Questions and answers on a small helical binder for a glutathione-degrading enzyme

The target is the glutathione-specific gamma-glutamylcyclotransferase from Methyloceanibacter, or possibly one domain of it, an enzyme that breaks down glutathione. The binder is a 76-residue minibinder. Structures and outcomes here are all computed, not measured: they are what a structure prediction model expects, and real binding may differ.

Target sequence: MWLFGYGSLMWDGWETRYGCRQRVHAVAPEHRRVFNKKSLERWGTHAQPGLTLNLAPAHEEAHRCRGIAFEFPDEHQTEIEAYLSARETCHASEIAVRLPDEAVTARTYIYDGPRLIENGLTLQERAAMILVAEGIAGSSYDYIANVRAHLDRLGVNDPAVDELWHAVAAARNGDKYE

Starting binder sequence: HKTIEEQVKEAFENYLDLINSVYELAKEAGLPFLEYGLDLIRKFKNDVKEIDPNFSEEKYADYFSELEKRVDKLSQ

Co-folded model of the target and the binder:
């Protein structure tokens, strides 16, 4: 079975527990990264929620999500799905994924629950949320900084991450951006 | 536009479905279910707090009791 990671699954080492056979760079051609999932405990609170990664439909080639595809023995599928469904609080979605030499159907976790942000929040409004939110694992600022650092180490460019990071960084530095 | 009560009911139904699905997966994989079940209940409570700014445990006690009963039954 194939699984597509676009966030912490790309770098937290989770796959080593389940006999991962391959770990390769991949593209989800129909999806883009988005910070639209509230964090109410780890990276924020109920009063000041943080924002974490999710996937949404891609409309432009430049926004297609570049992530990591993991291959596992099919005998581990139910164990992996139990773990990830509980971790991600949603059911698996099947998506098209392009590997270097082939296209596959991979499982991924796209959050669709009540922790999604309201439609119409601007880039600046999301940046303001990230600047102030702090949770038991750290600040929402530290979360996006860590995402950007990990993507950079993996050689992955993502315009949605870059755009939001720059808005957050500018707002943190005050008058640097007008 | 959904009311707060409708949103909480949907969240309850989604978490009940997740609990049942994770149970069947954990059973098939030979894994203990209880820790997953308790974690999902905690996450449901956090979602209800997000939906309803006037949250109290008493207000939603029937939903919490139902999920707790379900997890307890499935963990036997």
């Amino acid at each position: 079975m194939w699984l597509f990671g676009y966030g912490s699954l790309m770098w937290d080492g989770w796959e080593t527990r389940y006999g991962c056979r391959q770990r390769v760079h991949a593209v989800a051609p129909e999806h883009r990264r988005v910070f639209n999932k509230k964090s109410l405990e780890r990276w924020g609170t109920h009063a000041q929620p943080g924002l974490t990664l999710n996937l949404a439909p891609a409309h432009e080639e430049a926004h297609r999500c570049r992530g990591i595809a993991f291959e596992f023995p099919d005998e581990h599928q139910t164990e992996i799905e139990a773990y990830l469904s509980a971790r991600e609080t949603c059911h698996a979605s099947e998506i098209a994924v392009r590997l270097p030499d082939e296209a596959v159907t991979a499982r991924t976790y796209i959050y669709d629950g009540p922790r999604l942000i309201e439609n119409g929040l601007t880039l600046q409004e999301r940046a303001a949320m990230i600047l102030v939110a702090e949770g038991i694992a750290g600040s929402s600022y530290d979360y996006i900084a860590n995402v950007r650092a990990h993507l950079d180490r993996l050689g992955v460019n993502d315009p949605a991450v870059d755009e939001l990071w720059h808005a957050v960084a500018a707002a943190r530095n005050g008058d640097k951006y007008e | 536009h959904k009311t707060i009560e409708e949103q909480v009911k949907e969240a309850f139904e989604n978490y009940l479905d997740l609990i049942n699905s994770v149970y069947e997966l954990a059973k098939e994989a030979g894994l203990p279910f209880l820790e997953y079940g308790l974690d999902l209940i905690r996450k449901f409570k956090n979602d209800v707090k997000e939906i309803d700014p006037n949250f109290s445990e008493e207000k939603y006690a029937d939903y919490f009791s139902e999920l707790e009963k379900r997890v307890d039954k499935l963990s036997q």

How does the starting design sit? Its first two helices and the loop between them face the target. On helix 1, the binder's L18 rests against the target's T89, C90 and H91, with D17 hydrogen-bonded to H91. Further along, L25 covers T78, E81 and A82, and A29 lies against T78 and E79. On helix 2, Y36 meets Y83 and A86, while charged residues pair with the target: R42 with E41, D47 with R115, E50 with K38. This design is the first template, and each step below tests a replacement on the current template.

Does L25E, on helix 1, reduce the binder's affinity for the target?

Prediction: Yes, it reduces it greatly. In the template, L25 lies against T78, E81 and A82 of the target. With E25 the model no longer settles on a definite placement. A likely reason is charge: the new acid would sit near the target's own acid, E81. The template stays as it is.

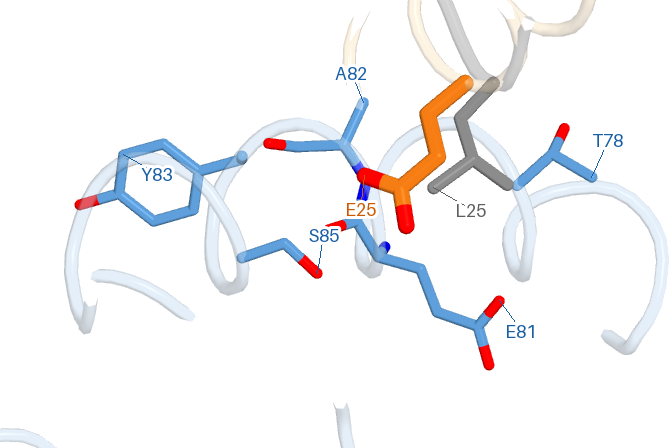
L25E laid onto the earlier design's pose, old side chain gray, new one orange, and target residues T78, E81, A82, Y83 and S85 blue. Throughout, dashed lines are the polar contacts of just the one model drawn; the text goes by what most predictions agree on, which may be fewer bonds.

Real talk, is L18R, also on helix 1, bad news for binding?

Prediction: Yes, binding suffers badly. L18 is a greasy side chain resting on the target's T89, C90 and H91, and with R18 no reliable placement remains. Arginine is longer and charged, so it probably cannot replace that nonpolar contact. L18 is kept.

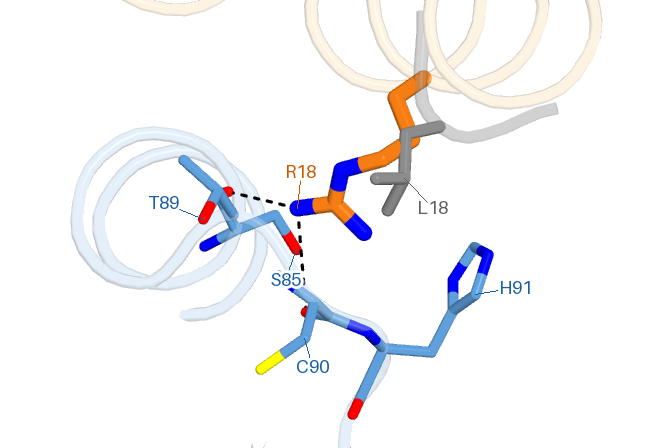
L18R beside target residues S85, T89, C90 and H91.

In what direction, if any, would E10D move binding to the target? This residue is near the start of the binder.

Prediction: Upward, by a clear margin. Neither E10 nor D10 has a steady contact with the target, so the interface offers no explanation. The replacement keeps the negative charge and shortens the side chain, but why that helps is unknown. D10 joins the template.

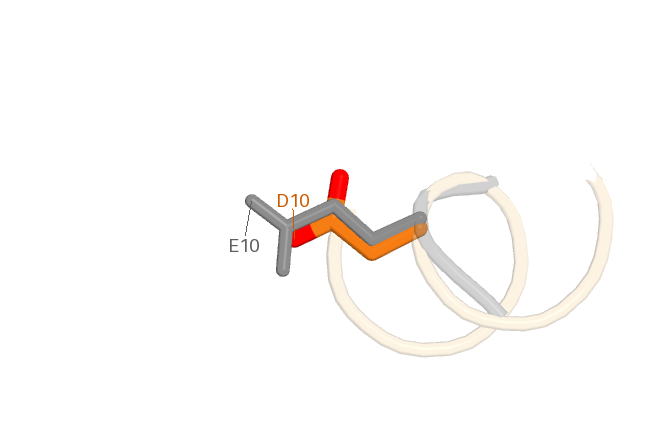
E10D, with no target residue close enough to be drawn.

Tighter or looser binding after L18S and E28T, two replacements on helix 1?

Prediction: Looser, and by a lot. L18 had its contact with T89, C90 and H91, and E28 lay against T78; neither new residue has a dependable position. Serine is small and polar, so it probably gives up most of leucine's nonpolar contact, though the step cannot separate the two changes. Both are dropped.

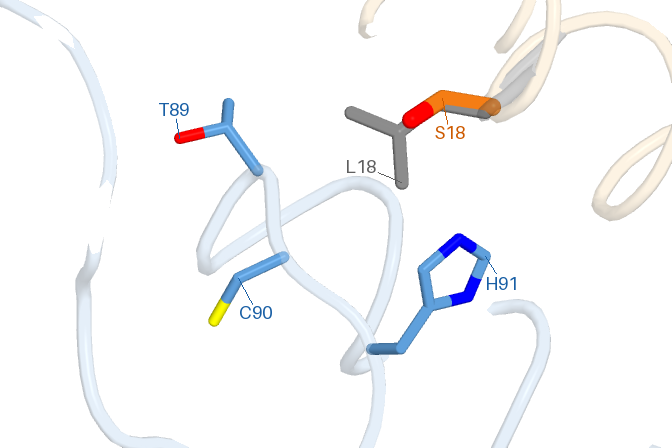
L18S laid onto the earlier design's pose, with target residues T89, C90 and H91.

When comparing with the template, could you kindly tell me if the D17S version has improved binding to the target?

Prediction: No, binding is on a par. D17, on helix 1, hydrogen-bonds to the target's H91, while S17 is only marginally in touch with it. That bond therefore seems to add little to the predicted affinity. The template keeps D17.

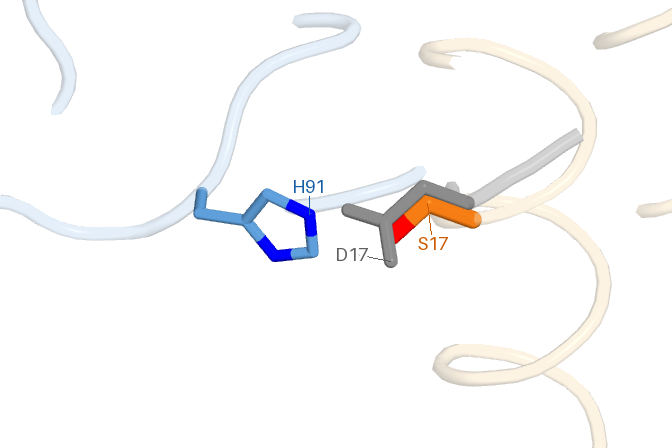
D17S beside target residue H91.

Does the pair L25I and L31I, one on helix 1 and one in the loop after it, reduce the binder's affinity for the target?

Prediction: Yes, it reduces it sharply. Yet the listed contacts are unchanged: residue 25 still covers T78, E81 and A82, and residue 31 still rests on E79. Isoleucine is as greasy as leucine and differs only in shape, so the contacts do not explain the drop. Both leucines stay.

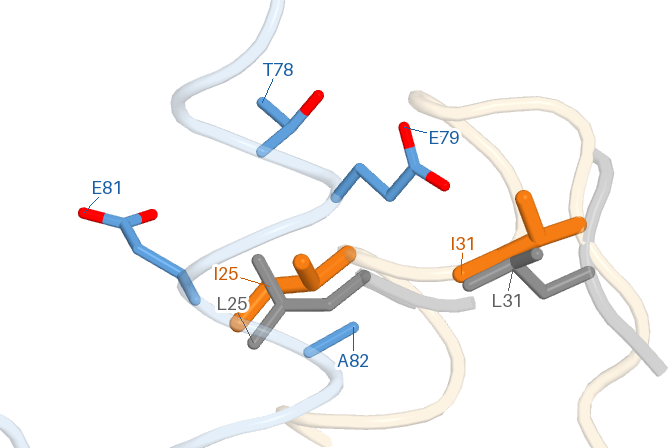
L25I and L31I with target residues T78, E79, E81 and A82.

Real talk, is D39N, on helix 2, bad news for binding?

Prediction: Yes, binding suffers heavily. D39 is only just within reach of the target's A86, and N39 leaves the model without a trustworthy placement. The replacement removes a negative charge at nearly the same size, so charge may matter here, but so slight a contact cannot show how. D39 remains.

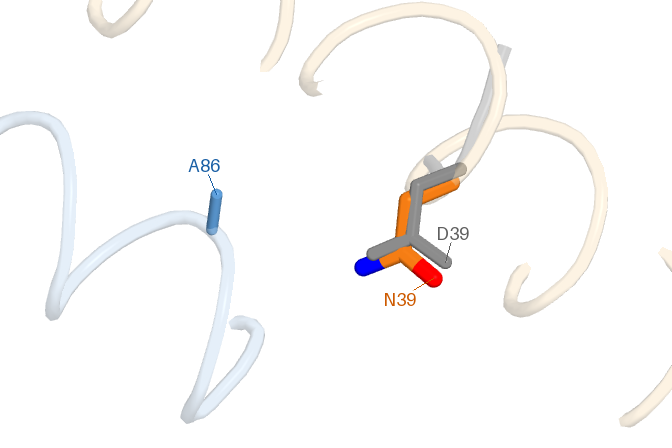
D39N beside target residue A86.

In what direction, if any, would D17E together with N46P move binding to the target?

Prediction: Downward, a long way. D17 hydrogen-bonds to H91, and N46, on helix 2, to the target's E41; neither new residue is placed with confidence. Proline tends to disrupt a helix, which makes N46P a plausible culprit, but the two were not tested apart. The template is unchanged.

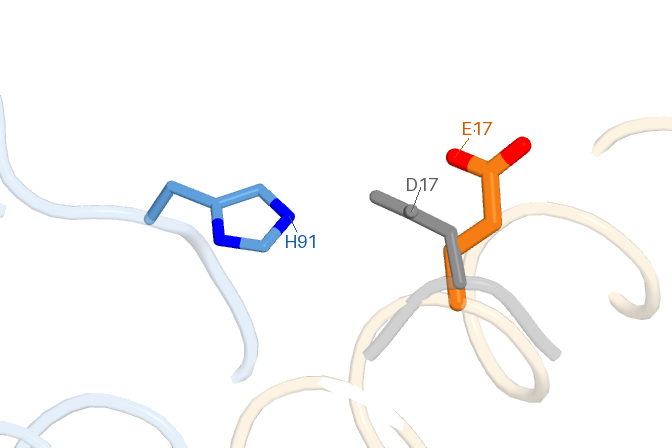
D17E laid onto the earlier design's pose, with target residue H91.

Tighter or looser binding after L25K on helix 1 and Y36F on helix 2?

Prediction: Tighter, by a clear margin. K25 keeps the contacts with T78, E81 and A82 and adds a salt bridge to E81. F36 still lies against Y83 and A86 and now reaches A82, while D47 loses its packing on R115. Lysine's positive charge suits E81, a likely part of the gain, though the credit cannot be divided. Both replacements enter the template.

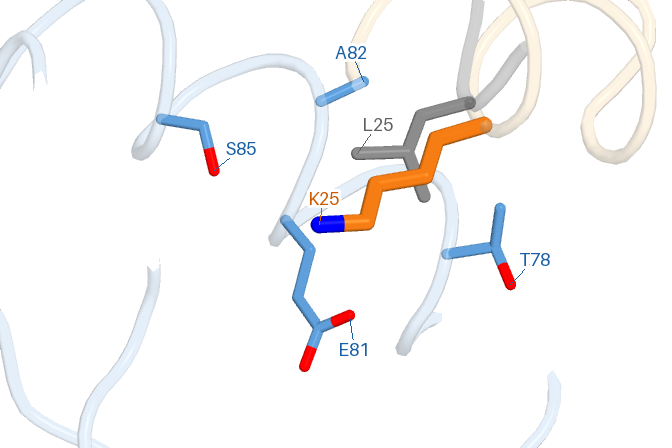
L25K with target residues T78, E81, A82 and S85.

When comparing with the template, could you kindly tell me if the version with K25H and E50L has improved binding to the target?

Prediction: No, binding is on a par. H25 hydrogen-bonds to E81 but loses T78. On helix 2, E50 touched L40 and R115, and L50 adds K38. N46 gains contacts with H46, including a bond from its backbone, while Y15 loses T89 and K43 its bond to the backbone of R87. Gains and losses may simply offset. K25 and E50 stay.

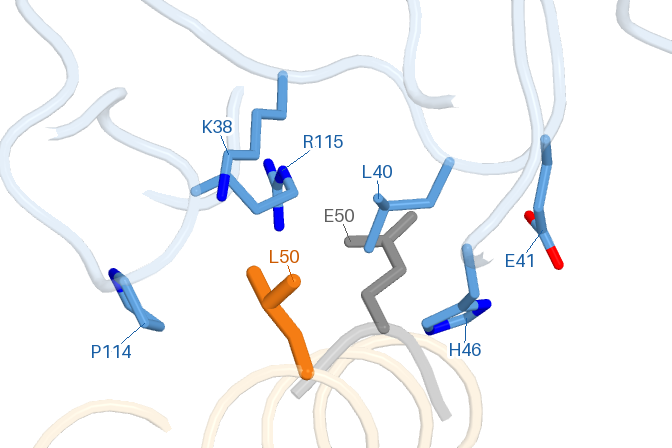
E50L with target residues K38, L40, E41, H46, P114 and R115.

Does A29M, near the end of helix 1, reduce the binder's affinity for the target?

Prediction: Yes, it reduces it severely. A29 is a small side chain against the target's E79, and M29 leaves no clear placement. Methionine is much bulkier, so lack of room is a reasonable guess. The alanine is retained.

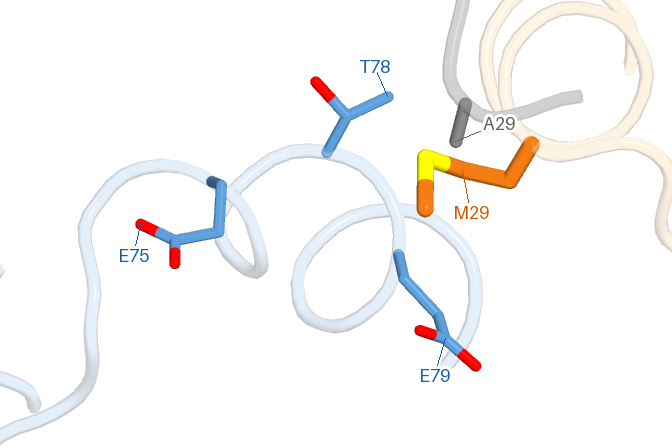
A29M with target residues E75, T78 and E79.

Real talk, is the helix 2 pair K43Q and E50F bad news for binding?

Prediction: Yes, binding suffers, though less drastically than in the worst steps. K43 hydrogen-bonds to the backbone of A86 and R87; Q43 keeps only its contact with T89. F50 gains K38 but gives up R115. The lost hydrogen bonds may account for some of the decline, but the pair is not separated. The template holds.

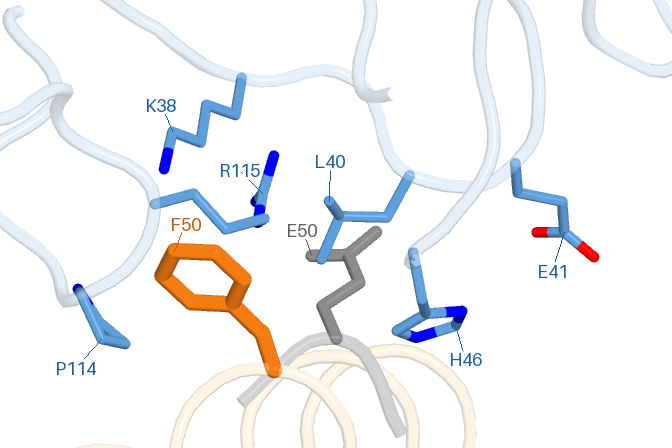
E50F with target residues K38, L40, E41, H46, P114 and R115.

In what direction, if any, would A29H with D47W move binding to the target?

Prediction: Downward, and far. A29 rests on E79, and D47, on helix 2, lies against P114 and forms a salt bridge with R115. Neither new residue finds a secure position. Tryptophan has no charge to offer R115, and histidine is larger than alanine, so either could be at fault. Neither is adopted.

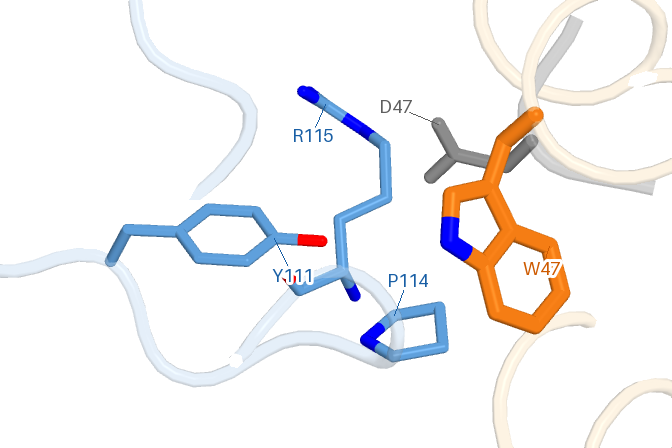
D47W laid onto the earlier design's pose, with target residues Y111, P114 and R115.

Tighter or looser binding after L40F and E50D, both on helix 2?

Prediction: Tighter, by a large margin. L40 touched only A86, whereas F40 reaches T89 too. D50 forms a salt bridge with K38 and keeps L40 of the target, though it leaves R115. K43 now bonds to T89 instead of the backbone of R87, N46 gains contacts with H46, and I51 loses P114. The broader aromatic ring and the acid paired with K38 both look favorable, but their shares are unknown. Both join the template.

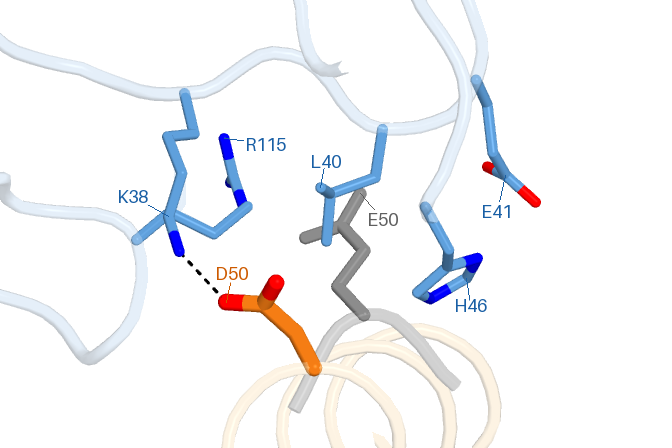
E50D with target residues K38, L40, E41, H46 and R115.

When comparing with the template, could you kindly tell me if the version with L18H and R42N has improved binding to the target?

Prediction: No, binding has declined steeply. L18 covers T89, C90 and H91, and R42 forms a salt bridge with E41; the new residues have no settled place. Histidine is more polar than leucine, and asparagine has no charge for E41, so both may contribute. The template is kept.

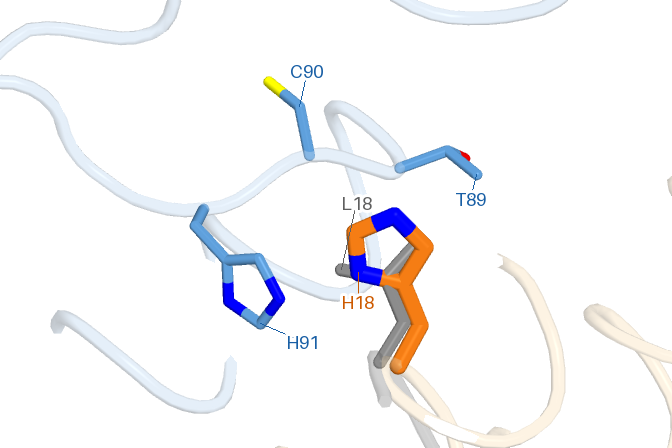
L18H with target residues T89, C90 and H91.

Which design comes out best? The last template, carrying E10D, L25K, Y36F, L40F and E50D, is predicted to bind far better than the start.

Final binder sequence: HKTIEEQVKDAFENYLDLINSVYEKAKEAGLPFLEFGLDFIRKFKNDVKDIDPNFSEEKYADYFSELEKRVDKLSQ

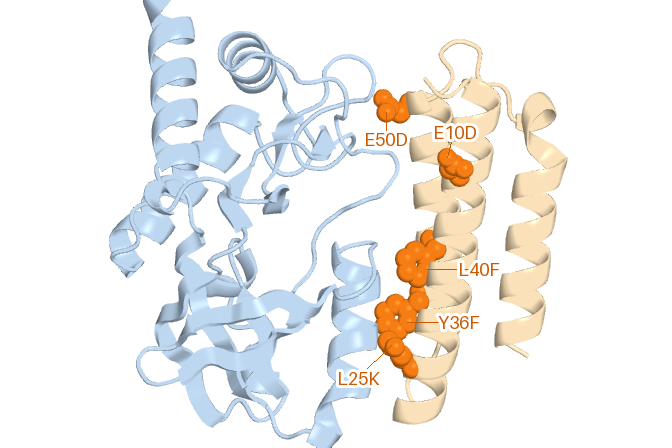
The whole final complex, target pale blue and binder pale orange, with the side chains that differ from the start as orange spheres.

What does this target want from a binder? The predictions favor a greasy leucine at 18 against T89, C90 and H91: arginine alone fails there, as do serine and histidine in pairs. Position 25 favors lysine near E81 and rejects glutamate. Position 29 appears to need something small, since methionine fails alone and histidine fails in a pair. On helix 2, the best design has aromatic rings at 36 and 40 near A86, and charged partners at 42, 47 and 50 for E41, R115 and K38, though these were only ever tested in pairs. K43 is best left able to hydrogen-bond. Position 17 tolerates serine. Proline at 46 is a risk, and aspartate is favored at 10 and 39 for reasons the contacts do not reveal.